Mutating a nanobody against ClpS

The target is the bacterial ATP-dependent Clp protease adapter protein ClpS.

Target sequence: MSLNEPSIKQRTSSKVEKKEGYPPMYRVVLHNDDYTTMEFVVQILITVFGKSLEKASIIMLNIHKQGKGICGSYTREVAETKVNTVHHLAREQGFPLKSTMEKE

Starting nanobody, numbered sequentially along the chain: QVQLVESGGGMVQPGGSLRLSCAASGFTVSKSIMSWVRRAPGKGPEWVSDILPIFNLTYYADSVKGRFTISRDNAKNTLYLQMNSLKPEDTALYYCVKINSETISGLESWGQGTQVTVSS

Predicted starting complex, target first:
């Protein structure tokens, strides 16, 4: 069918716990813009998201061609940290690179 | 200044083969992201294959994987698309495309295209 993404296994609460279960997963996304360099995006994908050069290049091309690229699936807190790290590193270099996270 | 000239298209029967060429000038093919894009009648563009300068990484659309091969000849500054096991759905105008790789929304330079027609 489609690309094999980490699947949503089940929902769990994020704050109030009534029962134990698998935490919900969030995919982190990078969005296209007119100013961020392809080289910087590849470096972000390698350093923040742990991608090989080959996989980072695929995701970068998807951002160019499709407007966005999926970087990985993480627990909420890890996804939040990754989004914030991307924004911090991008702004240090003067790039407007946007990252978001979405519940799977 | 950037010029891309495609050739090698034509009419071929199903199951046949063609090799498309793209002669490039005004830039170095081996240092650029290069792509083949096709446009079938009444349809929007479909990205068929890409070749990147780093490690000659190549990618293919699922519809052509295993049948098409992208390559380049650095001495001739030329990009190629070897198309085998052609099917009627491969009928399209095929474009050579250079992706300007400075920014992630970088501009594309397109050739004029070469027609491929697969029919009995």
């Amino acid at each position: 069918m489609s690309l094999n993404e980490p699947s949503i296994k089940q929902r769990t609460s994020s704050k109030v716990e009534k029962k134990e279960g698998y935490p919900p997963m969030y995919r982190v996304v990078l969005h296209n813009d007119d100013y961020t360099t392809m080289e910087f995006v590849v470096q972000i994908l390698i350093t923040v998201f742990g991608k090989s050069l080959e996989k980072a290049s695929i995701i970068m091309l998807n951002i160019h061609k499709q407007g966005k690229g999926i970087c990985g699936s993480y627990t909420r807190e890890v996804a939040e940290t990754k989004v914030n790290t991307v924004h911090h590193l991008a702004r240090e270099q003067g790039f407007p690179l946007k990252s978001t996270m979405e519940k799977e | 200044q950037v010029q891309l000239v495609e050739s090698g298209g034509g009419m071929v029967q199903p199951g046949g083969s063609l090799r498309l060429s793209c002669a490039a000038s005004g830039f170095t093919v081996s240092k650029s992201i290069m792509s083949w894009v096709r446009r079938a009648p009444g349809k929007g563009p479909e990205w068929v294959s890409d070749i990147l300068p780093i490690f000659n990484l190549t990618y293919y659309a699922d519809s052509v994987k295993g049948r098409f091969t992208i390559s380049r000849d650095n001495a001739k500054n030329t990009l190629y698309l070897q198309m085998n096991s052609l099917k009627p759905e491969d009928t399209a105008l095929y474009y050579c495309v250079k992706i300007n790789s400075e920014t992630i929304s970088g501009l594309e330079s397109w050739g004029q295209g070469t027609q491929v027609t697969v029919s009995s």

All the structures and outcomes described here are computed predictions, and none comes from an experiment.

What happens with I104Q in the nanobody's CDR3 loop? The isoleucine nestles against N32, D33, M38 and V41 of ClpS, while its backbone hydrogen bonds to the target's T36 and H64.

Result: predicted binding is weaker than for the starting design, which remains the running best. The mutant has no reliable modelled pose, but a polar amide is probably a poor substitute for a hydrocarbon beside the target's greasy M38 and V41.

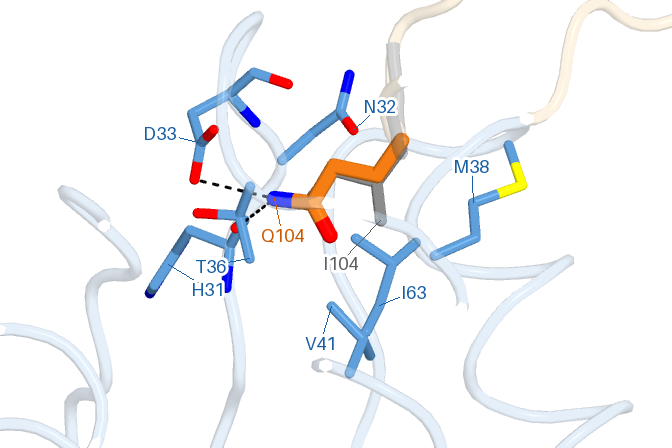
I104Q, with the old side chain in gray, the new one in orange and target residues, including N32, D33, M38 and V41, in blue. In every panel, a dashed line is a polar contact in that particular model; the discussion ignores those that don't recur across predictions.

How does an aromatic ring fare at the same position? I104Y puts tyrosine where the branched isoleucine meets the target's M38 and V41.

Result: this mutant is predicted to bind far more weakly. Its placement on ClpS is uncertain, so the cause can only be inferred: the ring may be too large for the space, and its hydroxyl may be costly to bury.

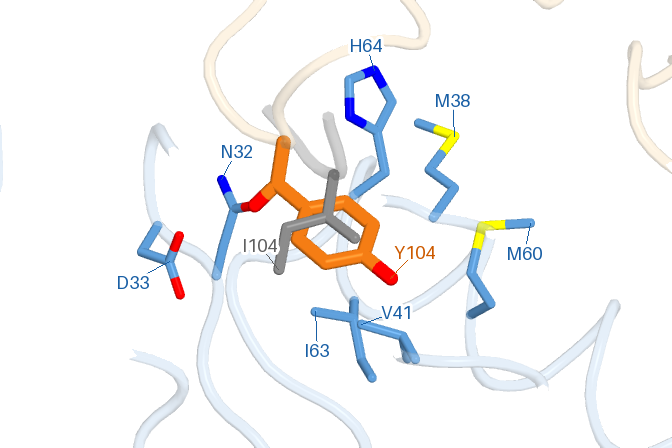
I104Y among target residues including M38, V41, M60, I63 and H64.

What about S105H, one step along CDR3? The serine's backbone hydrogen bonds to the target's N32 and D33. Its side chain lies against the target's D34 and hydrogen bonds to both that residue and the D33 backbone.

Result: the mutation is predicted to be very damaging, and no dependable pose emerges. With the two backbones so close together, there is plausibly too little room for a histidine ring.

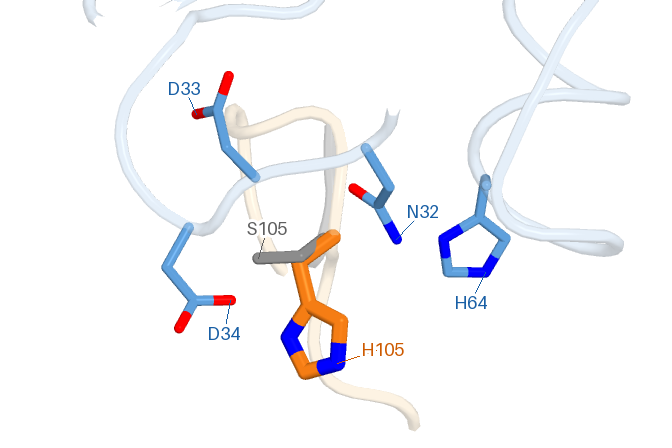
S105H beside target residues N32, D33, D34 and H64.

What does I104F do? Phenylalanine is nonpolar, like the isoleucine that rests on the target's M38 and V41, and it offers tyrosine's ring without the hydroxyl.

Result: predicted binding is much weaker, with no trustworthy structure to inspect. Tyrosine's hydroxyl therefore seems not to have been the main problem. Both rings fare worse than the flexible glutamine, which suggests that size and shape matter here as well as hydrophobicity.

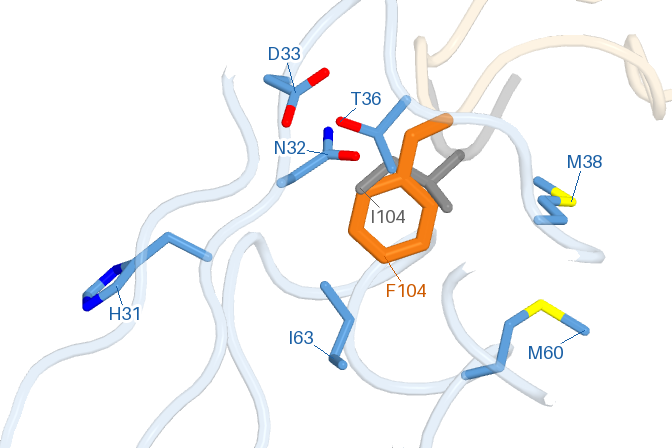
I104F with nearby target residues including T36, M38, M60 and I63.

Over in CDR2, what is the effect of D50E? The aspartate touches the target's L61 and forms a salt bridge with its K65. Glutamate carries the same charge on a side chain one carbon longer.

Result: the change is expected to hurt. The new contacts cannot be read with confidence, but the extra length may carry the carboxylate past the spot where it pairs well with the lysine.

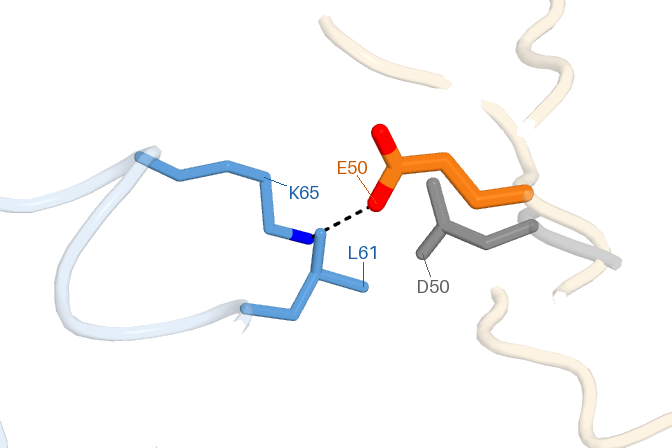
D50E next to target residues L61 and K65.

How does S105M compare with the running best? It trades the small serine, hydrogen bonded to the target's N32 to D34 loop, for a long, flexible, nonpolar side chain.

Result: the mutant is predicted to bind much more weakly and settles into no clear pose. Methionine bends more readily than histidine, so rigidity alone is unlikely to be the trouble at this position. Bulk is the feature they share.

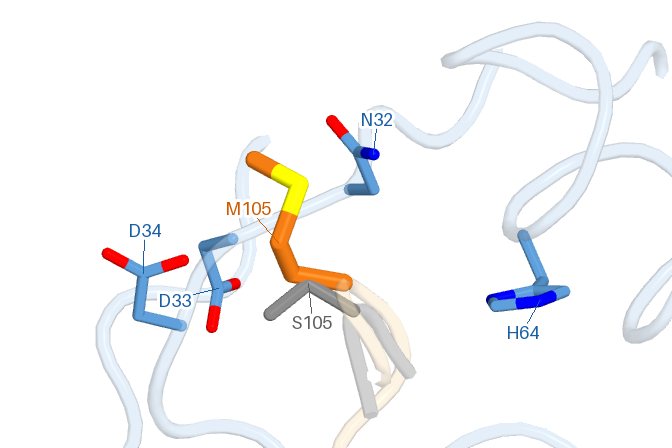
S105M with the target's N32, D33, D34 and H64.

What follows from G106N? This CDR3 glycine only grazes the target's H64, and asparagine adds a polar side chain where there was none.

Result: predicted binding is far weaker, and the complex cannot be modelled reliably. The faint original contact does not explain so large an effect. Asparagine might crowd the histidine or alter the bend of CDR3.

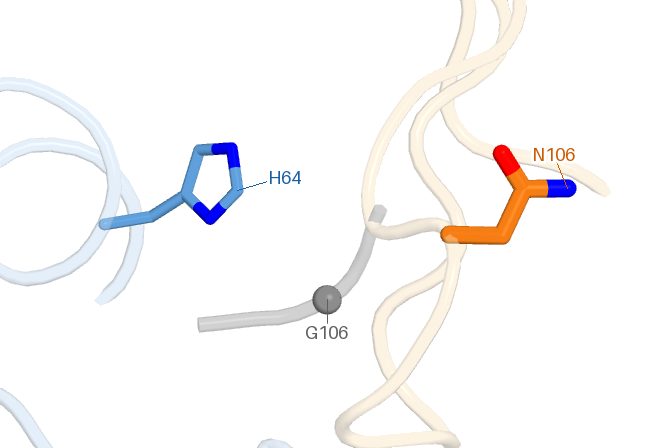
G106N laid onto the earlier design's pose, near target residue H64.

And S101V? This serine lies earlier in CDR3 and has no lasting contact with ClpS. Valine replaces it with a branched, nonpolar group.

Result: the mutation is expected to hurt badly. There is no convincing pose and no direct contact to account for the loss, so an effect on the shape of the loop is only a guess.

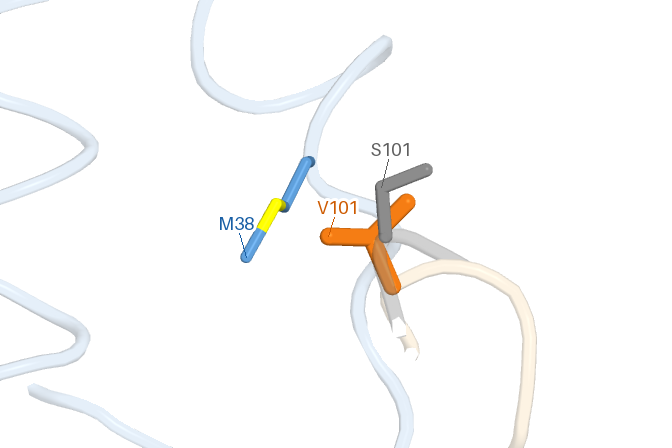
S101V overlaid on the earlier design's pose, with target residue M38.

What does S105Y bring? Like the serine that hydrogen bonds to the target's D33 and D34, tyrosine has a hydroxyl, though it sits at the far end of a ring.

Result: binding is predicted to be much weaker, again without a well-defined complex. A hydroxyl so far from the backbone could hardly reach the same partners, and the outcome fits the idea that large side chains are unwelcome here.

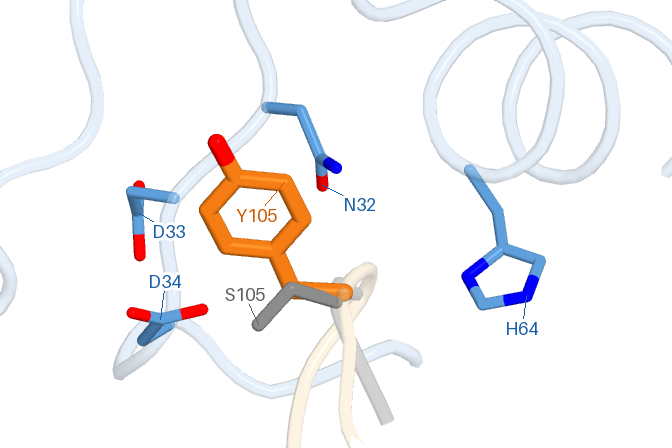
S105Y alongside target residues N32, D33, D34 and H64.

What happens when CDR2 takes the mutation I54P? The isoleucine just brushes the target's L53, and proline is a smaller residue that restricts the backbone.

Result: the mutant is predicted to bind more tightly and becomes the running best. The proline has no steady contact with ClpS, but over in CDR3, I104 now also reaches the target's I63. The benefit seems indirect, perhaps from a stiffer CDR2 or a small shift in how the nanobody sits.

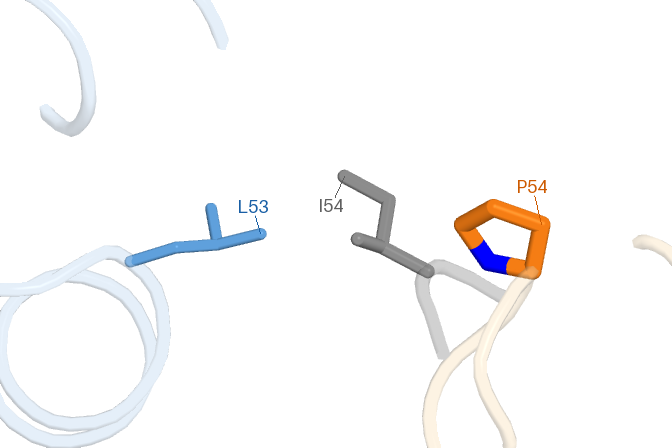
I54P near target residue L53.

With P54 in place, what does S105G do? Glycine removes the side chain that lies against the target's D34 and hydrogen bonds to it and to the D33 backbone.

Result: predicted binding is stronger, and the mutation is carried forward. The side-chain contacts vanish, but the backbone bonds to the target's N32 and D33 survive, and the nanobody's T103 gains a hydrogen bond to the target's D34 backbone. A close backbone fit appears to matter more than the hydroxyl, which would also explain the histidine, methionine and tyrosine outcomes.

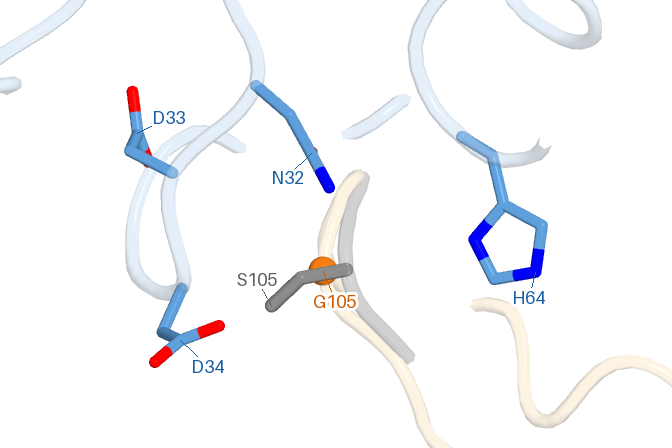
S105G facing target residues N32, D33, D34 and H64.

How do E102R and G106A fare together in CDR3? The glutamate shares a backbone hydrogen bond with the target's M38, and arginine reverses its charge. The glycine, in glancing contact with the target's H64, gains a methyl group.

Result: the pair is predicted to be advantageous, and both mutations join the running best. R102 keeps the backbone bond and now lies against the target's E39, forming a salt bridge, while A106 still only skims H64.

Elsewhere, the nanobody's Y59 and E108 gain packing against the target's L61 and H64, respectively, while its I33 leaves L61 and its T103 loses contact with the target's D34. Placing a positive charge beside an acidic residue is an appealing explanation, but neither mutation is tested alone, so the credit cannot be assigned.

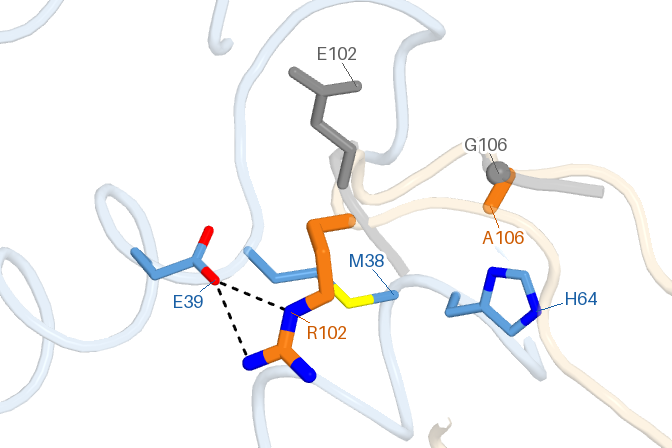
E102R and G106A with target residues M38, E39 and H64.

What is the effect of S32A in CDR1? This serine makes no regular contact with ClpS, and alanine simply removes its hydroxyl.

Result: the mutation is predicted to be tolerated, with binding about the same, and it is not kept. The alanine also stays clear of the target. The nanobody's Y59 picks up packing against the target's E54, to no evident benefit.

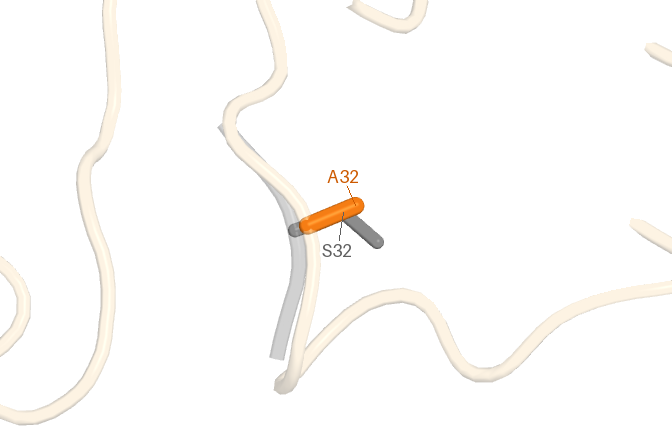
S32A, with no target residue close enough to draw.

What about L107K? It puts a positive charge in place of a CDR3 leucine that has no persistent partner on ClpS.

Result: predicted binding is essentially unchanged, and the running best keeps its leucine. The lysine finds no partner either, which probably explains the indifference. The hydrogen bond from the nanobody's Y59 to the target's E54 backbone disappears at no apparent cost.

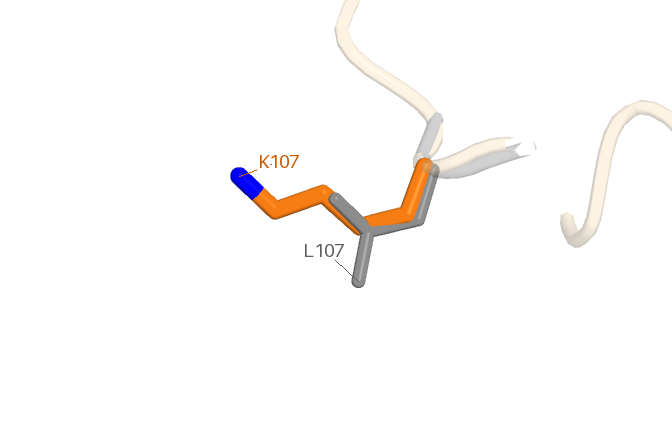
L107K, with no target residue within drawing range.

How does the nanobody respond to V29I? The mutation adds one carbon to a CDR1 valine that is not in steady contact with the target.

Result: the change is expected to be neutral and is left behind. I29 remains off the interface, while the nanobody's Y59 exchanges its hydrogen bond to the target's E54 for packing against the same residue. That bond looks dispensable by itself.

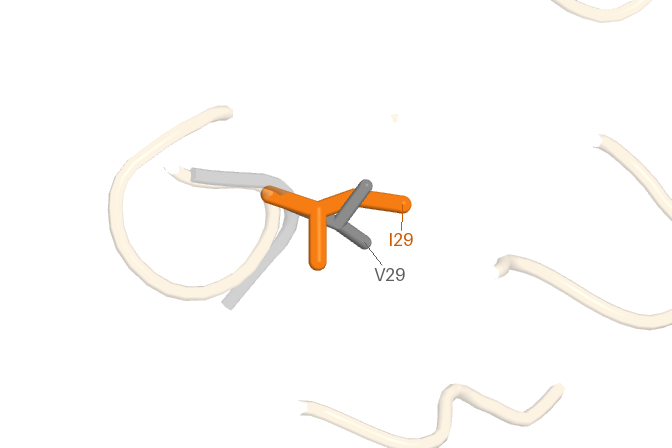
V29I, with no target residue near enough to appear.

What does S101V do in the present running best, where several of its CDR3 neighbours have changed? In this setting the serine lightly touches the target's M38.

Result: the mutant is once more predicted to bind far more weakly. Valine makes the same faint contact, but other residues shift. The nanobody's T103 gains a hydrogen bond to the target's D34 backbone and packing against T36, while its Y59 loses the bond to the target's E54 and the packing against S57 and L61. A branched side chain here may reshape CDR3 enough to tilt CDR2 away from the target helix.

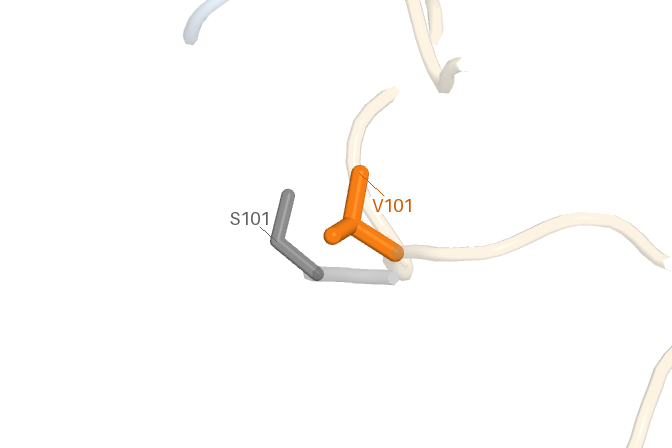
S101V in the updated design, with no target residue close enough to show.

What comes of combining Y59K with G105T? The CDR2 tyrosine lies across the target's S57, I58 and L61 and hydrogen bonds to its E54 backbone. The CDR3 glycine bonds through its backbone to the target's N32 and D33.

Result: the combination is predicted to be highly damaging and gives no credible pose. Lysine lacks the broad face of an aromatic ring, and threonine adds bulk where larger residues have fared poorly. Either or both could be responsible.

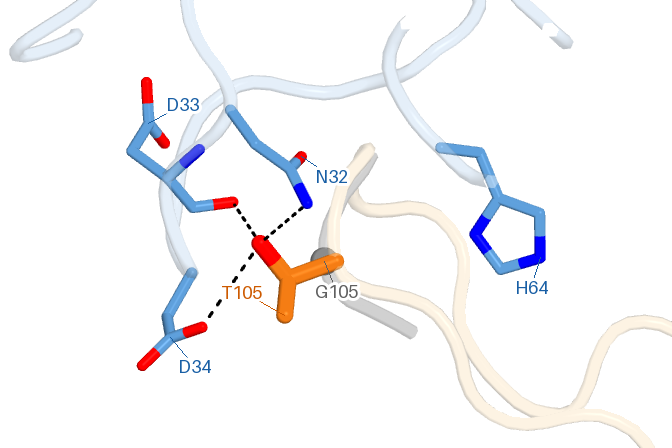
G105T beside target residues N32, D33, D34 and H64.

What happens when I99S and R102N are paired in CDR3? The isoleucine rests against the target's H64, while the arginine has a backbone bond to the target's M38 and a salt bridge with E39.

Result: predicted binding is much weaker, so the running best stands. S99 only brushes the target's M38 and H64, and the nanobody's E108 also loses its packing against H64. N102 keeps the backbone bond but gives up the contacts with E39. Lost nonpolar packing and a lost charge pair may both contribute, though this mutant cannot separate them.

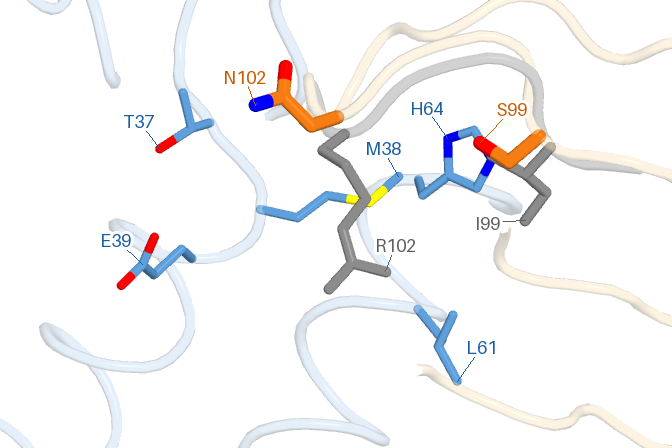
I99S and R102N with target residues T37, M38, E39, L61 and H64.

The best design overall carries I54P, E102R, S105G and G106A. It is predicted to bind far more tightly than the starting nanobody, and its interface is modelled with confidence.

Final sequence: QVQLVESGGGMVQPGGSLRLSCAASGFTVSKSIMSWVRRAPGKGPEWVSDILPPFNLTYYADSVKGRFTISRDNAKNTLYLQMNSLKPEDTALYYCVKINSRTIGALESWGQGTQVTVSS

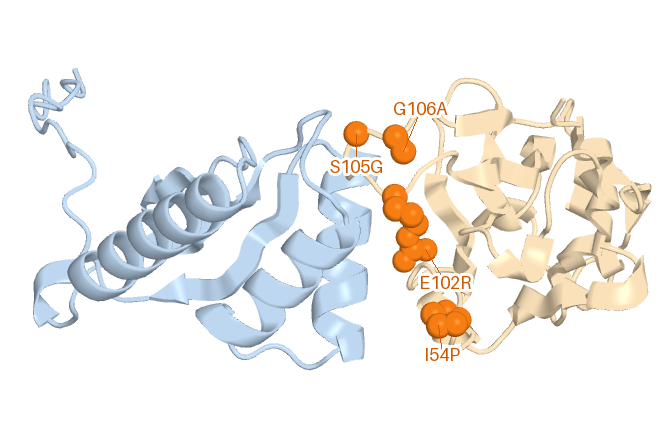
The whole final complex, with ClpS in pale blue, the nanobody in pale orange and the side chains that differ from the start as orange spheres.

So what does ClpS want from a binder? The predictions favor a CDR3 that runs closely along the target from N32 to M38, held by backbone hydrogen bonds from nanobody positions 102, 104 and 105. They favor isoleucine at 104, tucked against the target's M38, V41 and I63, and glycine at 105. Around these, the nanobody's T103 meets the target's Y35, and its I99 and E108 offer nonpolar packing and a hydrogen bond to the target's H64. Arginine at 102, facing the target's E39, is favored in combination with alanine at 106.

On the target's helix from L53 to K65, the favored design presents the nonpolar surfaces of its own W47, L52, L57 and Y59, with the short acidic D50 paired to the target's K65. Proline at nanobody position 54 is expected to help indirectly.

The predictions argue against glutamine or aromatic rings at nanobody position 104, bulky residues at 105, asparagine at 106, glutamate at 50 and valine at 101, as well as the pairs Y59K with G105T and I99S with R102N. The changes tried at 29, 32 and 107 make little predicted difference, but positions 54 and 101 suggest that a residue can matter even when it hardly touches the target.